# Reshaping a minibinder against a DUF1795 protein

The surface this binder covers is a stretch of beta sheet, bordered by a helix bearing two phenylalanines and by a short loop. It belongs to a DUF1795 domain-containing protein from Roseibacillus persicicus.

Target sequence: MVICAFGIAHGKTVTVDVDGKGVSKVELPSSFNGRSEGKDTILSMPDSEKEDGPSSLRISLIRDLGSRFGENDASEFLKRFKQDLVVKRSGGTLFVVNTEESTSETGVKFVAHQFAAVADGLLFSMTFQTIVGREGEKEAILIRDNLKKILASLGRKSAK

Starting binder, 73 residues: MSSFDSFYFAILKKAAEFILEKLIKYVKENFGSEELEKLLKLRNKNKESLHDKEEYEAFFDELISEYKRIIKN

The two are predicted to dock like this:
Amino acid sequence: MVICAFGIAHGKTVTVDVDGKGVSKVELPSSFNGRSEGKDTILSMPDSEKEDGPSSLRISLIRDLGSRFGENDASEFLKRFKQDLVVKRSGGTLFVVNTEESTSETGVKFVAHQFAAVADGLLFSMTFQTIVGREGEKEAILIRDNLKKILASLGRKSAK
Amino acid sequence: MSSFDSFYFAILKKAAEFILEKLIKYVKENFGSEELEKLLKLRNKNKESLHDKEEYEAFFDELISEYKRIIKN
């Protein structure tokens, strides 16, 4: 008998802010890669050794708003961000999620779950995007099952 | 512009609106009219005068600098 809980993926810490302005981090499952896009964004996909997967997770540190931008400010900002969105929490991260569909130039339809998130005065944008109709594939499931943990991991990289 | 980029800038604009509102309230309570006039001009600029990625990012950096100066001061 095999108990899946003992196959726990070993997480890894990735710096989101590659230019060092606001030292930030995210913890990604070990089966996820991370590629820098510009100075403040990481594109992550499960299992980079396979063909183009249907799903990706993009994470950007927008700006460090400072430690005085606390949880009360974050909650009030997110409540006002867009009508009908509910402020949610994962660990020390407050966020809202907006879901949109789009169509590429070649006719491929995508669904995007777009997160505005605040952790420790850091303002993040995170988007989980997948091809419509492929939401049940391994890559989409891996991202979906880890979203809360990834959101909870957002924050400042520890000073030593 | 991608869906990710569009949302990123929506967050920037909404964050600027929020920060400006808080700064304006704080400045009305604690400072003279010169600081308030500057913030009102920044609010109008956020509403009407920014046209591309570089302008938005430079504006937000200026605003964050003012926020940290005024609130942390």

Every structure here is modelled, and every effect on binding is a computed prediction rather than a measurement.

The binder's first helix lies across the sheet and against the target's helix, while its third helix meets the loop around target Arg63 to Arg68. All substitutions are in the binder. Each mutant is built on the current lead, the best design so far, and is compared with it.

## The loop edge and the sheet

Asparagine in place of Gly32, together with serine in place of Lys72, is favored by the calculation. Position 32 has no steady contact with the target in either form. Lys72 only grazes target Arg68, whereas Ser72 hydrogen-bonds to it through the backbone. Removing a positive charge beside an arginine may help, though neither substitution is tested alone. This mutant becomes the current lead.

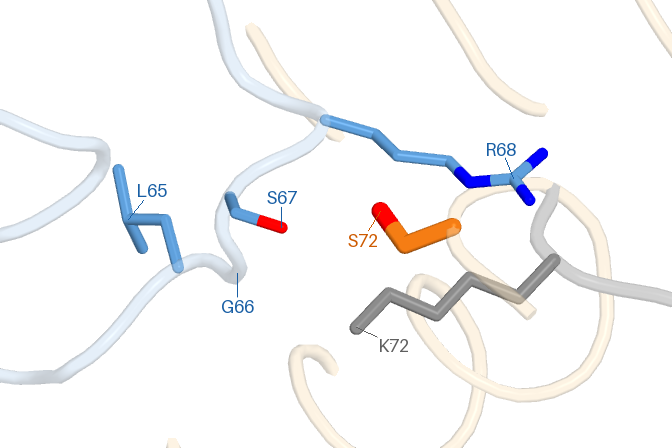
Serine in place of Lys72 near target Leu65 and Arg68, with the old side chain gray, the new one orange and target residues blue. Each close-up shows one of several predicted models, with close polar atoms joined by dashes; some don't hold up in repeat predictions, and the text doesn't count them.

The next mutant has valine in place of Ala10, phenylalanine in place of Ile11 and glutamate in place of Ser72, and the predicted loss is large. Position 10 stays peripheral. Ile11 sits among target Ile62, Phe81, Ala116, Leu123 and Ser125; the ring also reaches Phe77 and Phe124, but neighboring binder residues lose contacts, suggesting crowding. Glu72 also gives up the hydrogen bond to target Arg68.

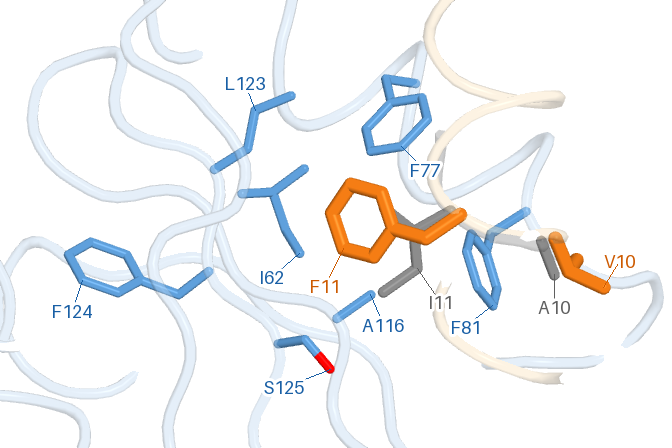
Phenylalanine in place of Ile11 and valine in place of Ala10, with target Ile62, Phe77, Phe81 and Leu123.

Proline in place of Asp61, with phenylalanine in place of Tyr67, is strongly disfavored. The salt bridge from Asp61 to target Arg63 disappears, as do the light contacts of Tyr67 and the hydrogen bond from binder Lys68 to the backbone of target Asp64. Proline lacks a backbone amide hydrogen and may distort the third helix, making it the likelier culprit.

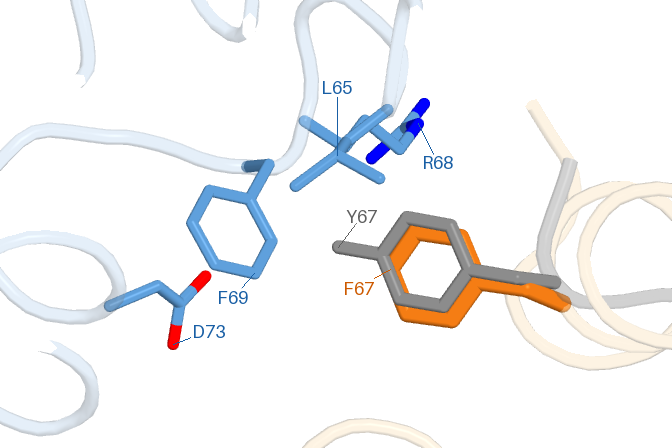
Phenylalanine in place of Tyr67, with target Leu65, Arg68, Phe69 and Asp73.

Aspartate in place of Phe7 brings a large predicted loss by itself. The ring rests against target Phe81, Gln114, Phe115 and Ala116. Aspartate hydrogen-bonds to Gln114 and Thr127 but abandons the nonpolar partners, and the new bonds probably cannot repay the cost of lost packing and a partly buried charge.

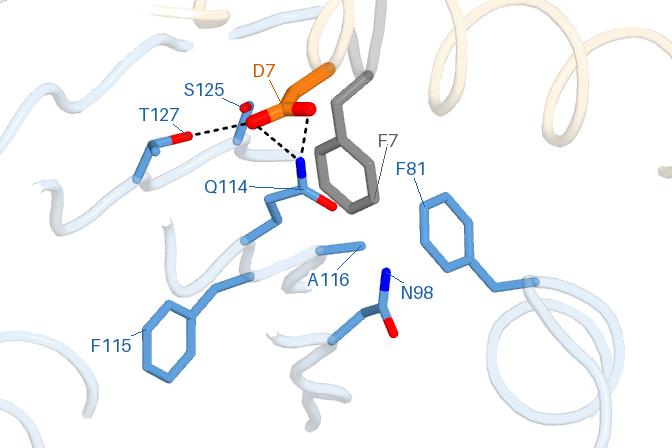
Aspartate in place of Phe7, with target Phe81, Gln114, Ala116 and Thr127.

With tryptophan in place of Phe60, the calculation again gives a large loss. Both rings lie against target Arg63 and Leu65, but binder Ile64 now loses Leu65, and Lys68 loses its hydrogen bond. The bulkier ring seems to push the third helix off the loop.

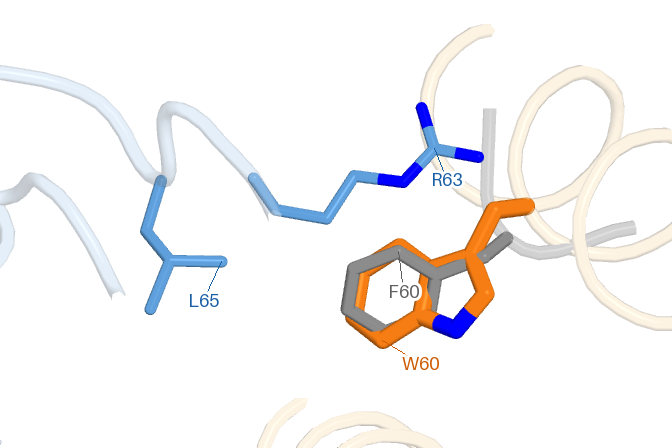
Tryptophan in place of Phe60, with target Arg63 and Leu65.

## Along the target's helix

Leucine in place of Ala15 is disfavored. Alanine touches target Phe77, and leucine adds Leu65 and Leu123. Meanwhile, binder Phe7, Lys22 and Phe60 each lose packing, as though the longer side chain wedges the proteins apart.

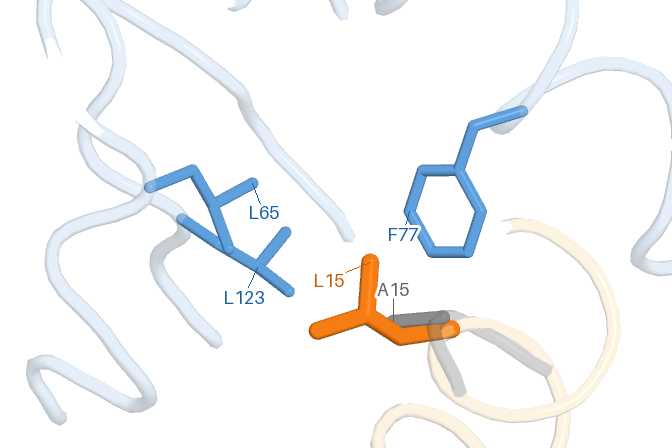
Leucine in place of Ala15, with target Leu65, Phe77 and Leu123.

Combining tyrosine in place of Phe4, aspartate in place of Ala15 and leucine in place of Lys68 produces a large predicted loss. No reliable binding arrangement emerges, so the new contacts cannot be read. In the current lead, these positions meet the sheet near target Arg58, the ring of Phe77 and the backbone of Asp64, respectively. A charge against Phe77 is a plausible problem, but it is not isolated.

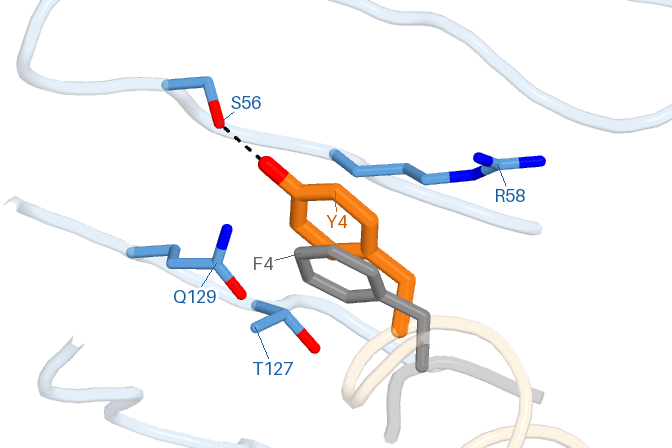
Tyrosine in place of Phe4, with target Ser56, Arg58, Thr127 and Gln129.

A predicted loss follows from leucine in place of Phe18. The ring spans target Phe69, Asp73, Glu76, Phe77 and Arg80, while leucine no longer reaches Asp73 or Arg80. This broad patch appears to need a wide, flat side chain.

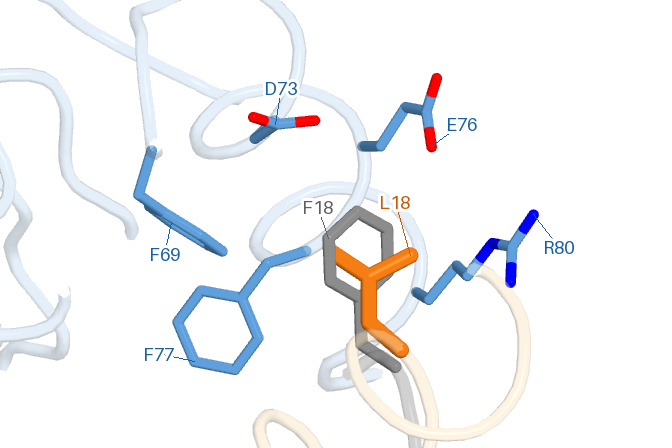
Leucine in place of Phe18, with target Phe69, Asp73, Glu76, Phe77 and Arg80.

Glutamine in place of Ile11, leucine in place of Ile64 and arginine in place of Tyr67 leave the prediction essentially unchanged, and are not kept. Gln11 retains most of the isoleucine's packing and hydrogen-bonds to target Ser125 and the backbone of Phe124, which may compensate for burying a polar group. Leu64 loses packing on target Arg63 and Leu65, while Arg67 bonds to the Leu65 backbone. Gains and losses may be cancelling.

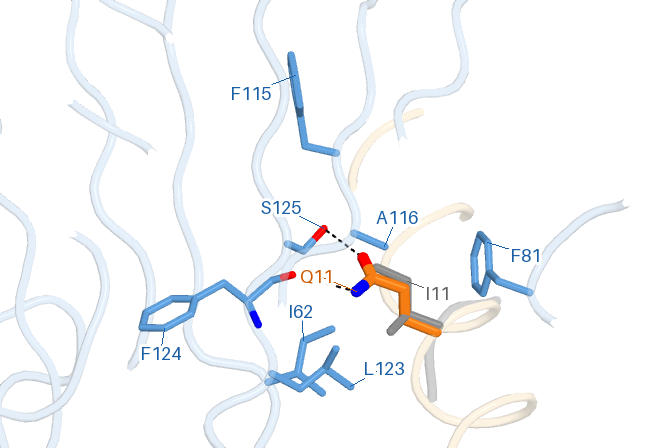
Glutamine in place of Ile11, with target Ile62, Phe81, Phe124 and Ser125.

The calculation strongly disfavors methionine in place of Phe18 combined with serine in place of Lys22 and valine in place of Lys68. The model cannot place this binder with confidence. The mutant removes the ring on the target's helix, the salt bridge to target Asp73 and the lysine that bonds to target Asp64, so the blame cannot be divided.

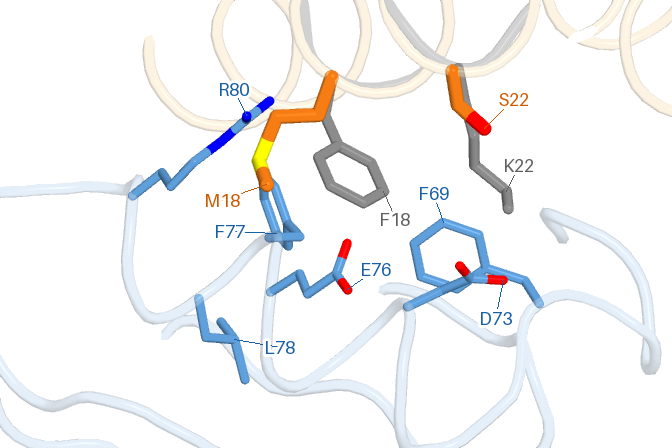
Methionine in place of Phe18 and serine in place of Lys22, laid onto the current lead's pose, with target Phe69, Asp73, Phe77 and Arg80.

## The sheet's center and the surrounding rim

Asparagine in place of Tyr8 yields a predicted gain. Tyrosine lies against target Ser60 and Ile62; asparagine keeps Ile62 and hydrogen-bonds to Ser125. Binder Phe7 and Lys14 also pick up packing, on target Ser125 and Phe77 respectively. A small amide plausibly suits this serine-lined spot and lets the helix settle. Asn8 joins the current lead.

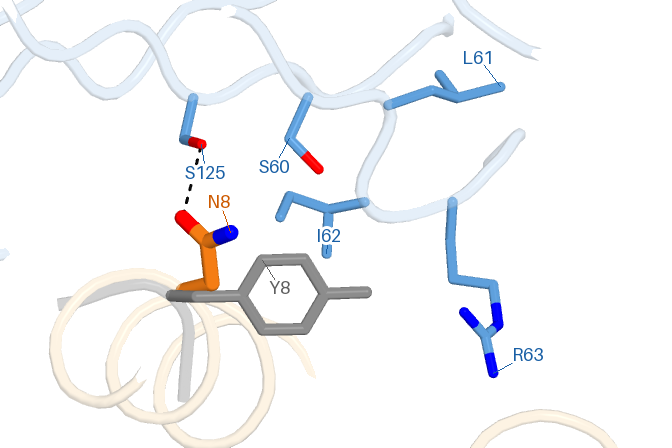
Asparagine in place of Tyr8, with target Ser60, Ile62 and Ser125.

Glutamine in place of Phe60 gives a large predicted loss. It scarcely reaches target Arg63 and leaves Leu65 altogether. Since tryptophan also fares badly, the site seems to require both a nonpolar face and a particular size.

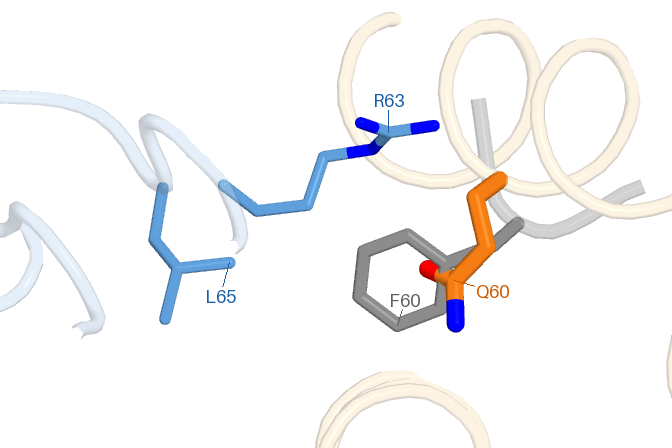
Glutamine in place of Phe60, with target Arg63 and Leu65.

Phenylalanine in place of Lys14, paired with asparagine in place of Tyr67, is disfavored. The new ring keeps the lysine's contacts with target Phe77 and Phe81 and adds Arg80, but binder Glu21 loses its salt bridge to that arginine. Asn67 also gives up the tyrosine's packing on target Phe69. Either change could be responsible.

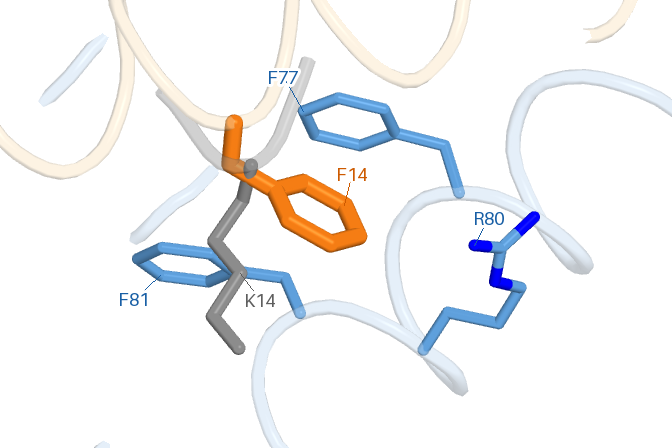
Phenylalanine in place of Lys14, with target Phe77, Arg80 and Phe81.

For leucine in place of Ile19 with threonine in place of Glu57, the result is a predicted loss. Position 19 trades a glancing contact with target Leu65 for packing on Phe69, and position 57 remains at the fringe of target Arg63. Binder Ile71 loses a backbone hydrogen bond to target Arg68, but the contacts offer no clear explanation.

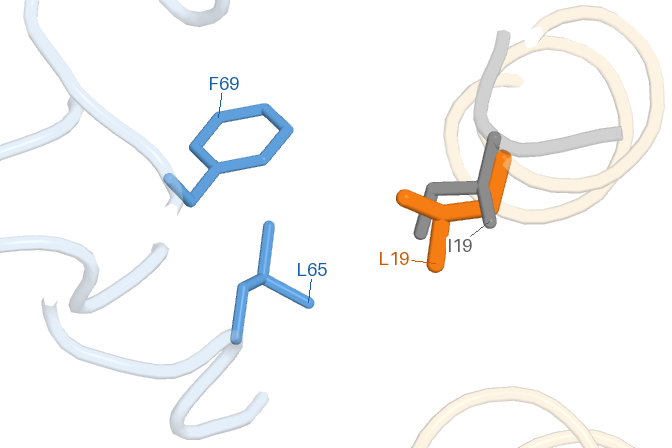
Leucine in place of Ile19, with target Leu65 and Phe69.

Tyrosine in place of Phe4, now on its own, is neutral in the calculation. The ring stays on target Arg58 and Thr127, adds Thr41 and gains hydrogen bonding to Ser60. Those bonds may merely replace ones to water. The current lead stands.

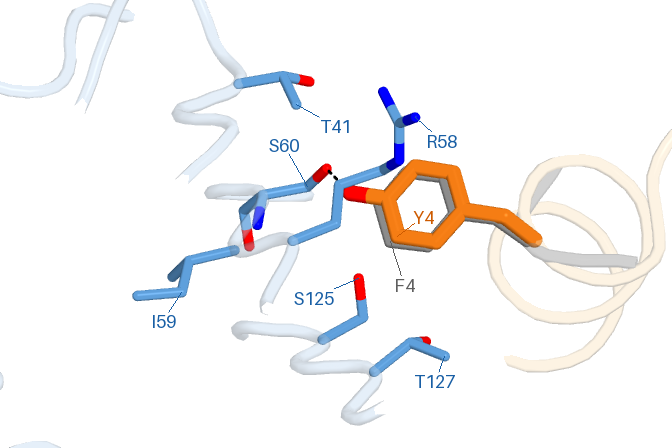
Tyrosine in place of Phe4, with target Thr41, Arg58, Ser60 and Thr127.

A mutant with methionine in place of Ile11, leucine in place of Lys68 and leucine in place of Asn73 is disfavored. Met11 keeps the isoleucine's partners and adds target Phe124, and position 73 stays clear of the target. Leu68 cannot make the lysine's hydrogen bond to the target Asp64 backbone and only brushes Leu65, which is the most visible cost.

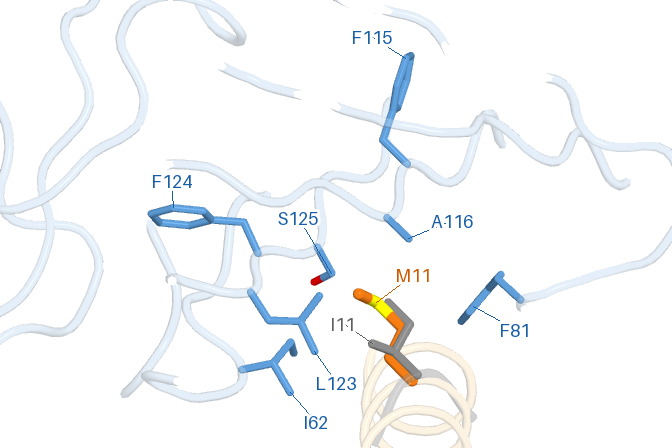
Methionine in place of Ile11, with target Ile62, Phe81, Leu123 and Phe124.

Methionine in place of Lys14 makes no appreciable predicted difference and is not adopted. It lies on target Phe77 and Phe81, as lysine does, and also meets Arg80. The flexible nonpolar stretch they share probably matters more than the charge.

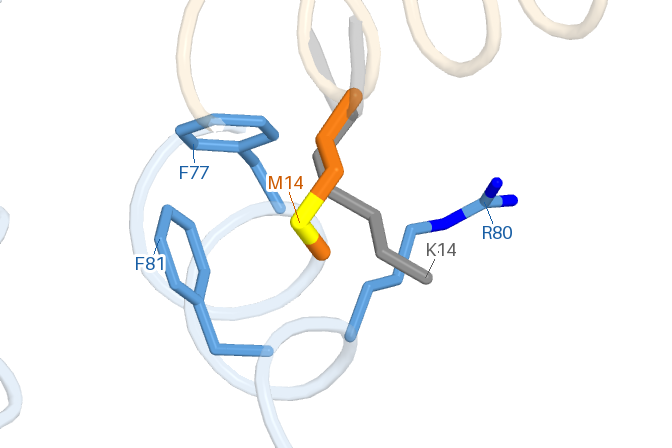
Methionine in place of Lys14, with target Phe77, Arg80 and Phe81.

The prediction also holds level with aspartate in place of Glu21. The shorter acid preserves the salt bridge to target Arg80, presumably because arginine is flexible enough to meet either. Glu21 stays.

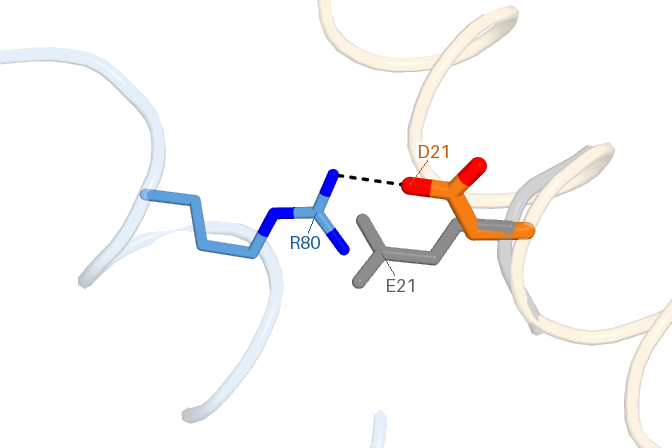
Aspartate in place of Glu21, with target Arg80.

Isoleucine in place of Ser3, tyrosine in place of Phe4 and alanine in place of Leu39 are together favored by the calculation. Ser3 skims target Ser102 and Gln114, and isoleucine extends this light contact to Ala112 and Gln129. Tyr4 stays on target Arg58 and Thr127 and now hydrogen-bonds to Gln129. Position 39, in the second helix, has no steady target contact. Since Tyr4 alone is neutral, the gain probably depends on one or both of its companions. All three are kept.

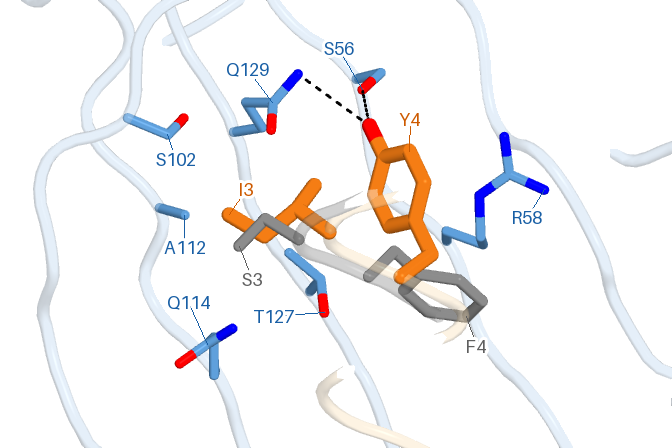
Tyrosine in place of Phe4 and isoleucine in place of Ser3, with target Arg58, Gln114, Thr127 and Gln129.

## The whole interface

That mutant is the best design overall, with a large predicted gain over the start and a confidently modelled interface. It carries Ile3, Tyr4, Asn8, Asn32, Ala39 and Ser72.

Final binder: MSIYDSFNFAILKKAAEFILEKLIKYVKENFNSEELEKALKLRNKNKESLHDKEEYEAFFDELISEYKRIISN

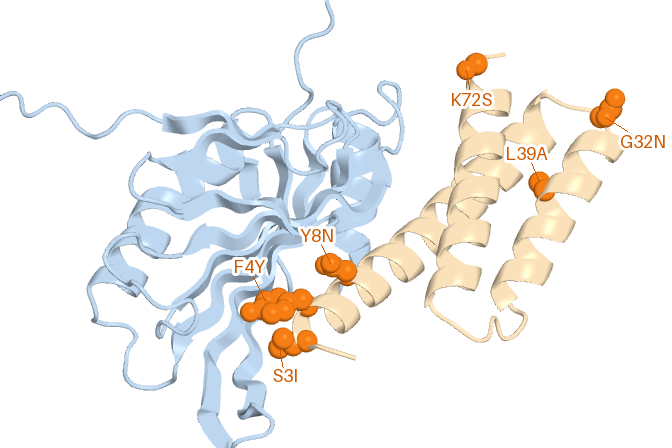
The final complex, with the target pale blue, the binder pale orange and side chains that differ from the start as orange spheres.

On the sheet, the predictions favor an aromatic ring at binder position 4, phenylalanine at 7 beside target Phe81, and a small amide at 8 within reach of target Ser60 and Ser125. No mutant replacing Ile11 improves on the lead, although glutamine is tolerated in one combination.

Along the target's helix, they favor a small residue at binder position 15 and phenylalanine at 18. Position 14 accepts lysine or methionine, and 21 accepts either acid opposite target Arg80. Binder Lys22 pairs with target Asp73 and Glu76.

At the loop, they favor keeping binder Phe60 against target Arg63 and Leu65. Binder Asp61 and Lys68 also seem worth preserving for their polar contacts, though they are changed only in combinations.

The calculations argue against charge on the nonpolar patch, extra bulk at binder positions 15 and 60, and probably proline within the third helix. A side chain that touches more of this target is no predicted improvement if its neighbors lose their hold.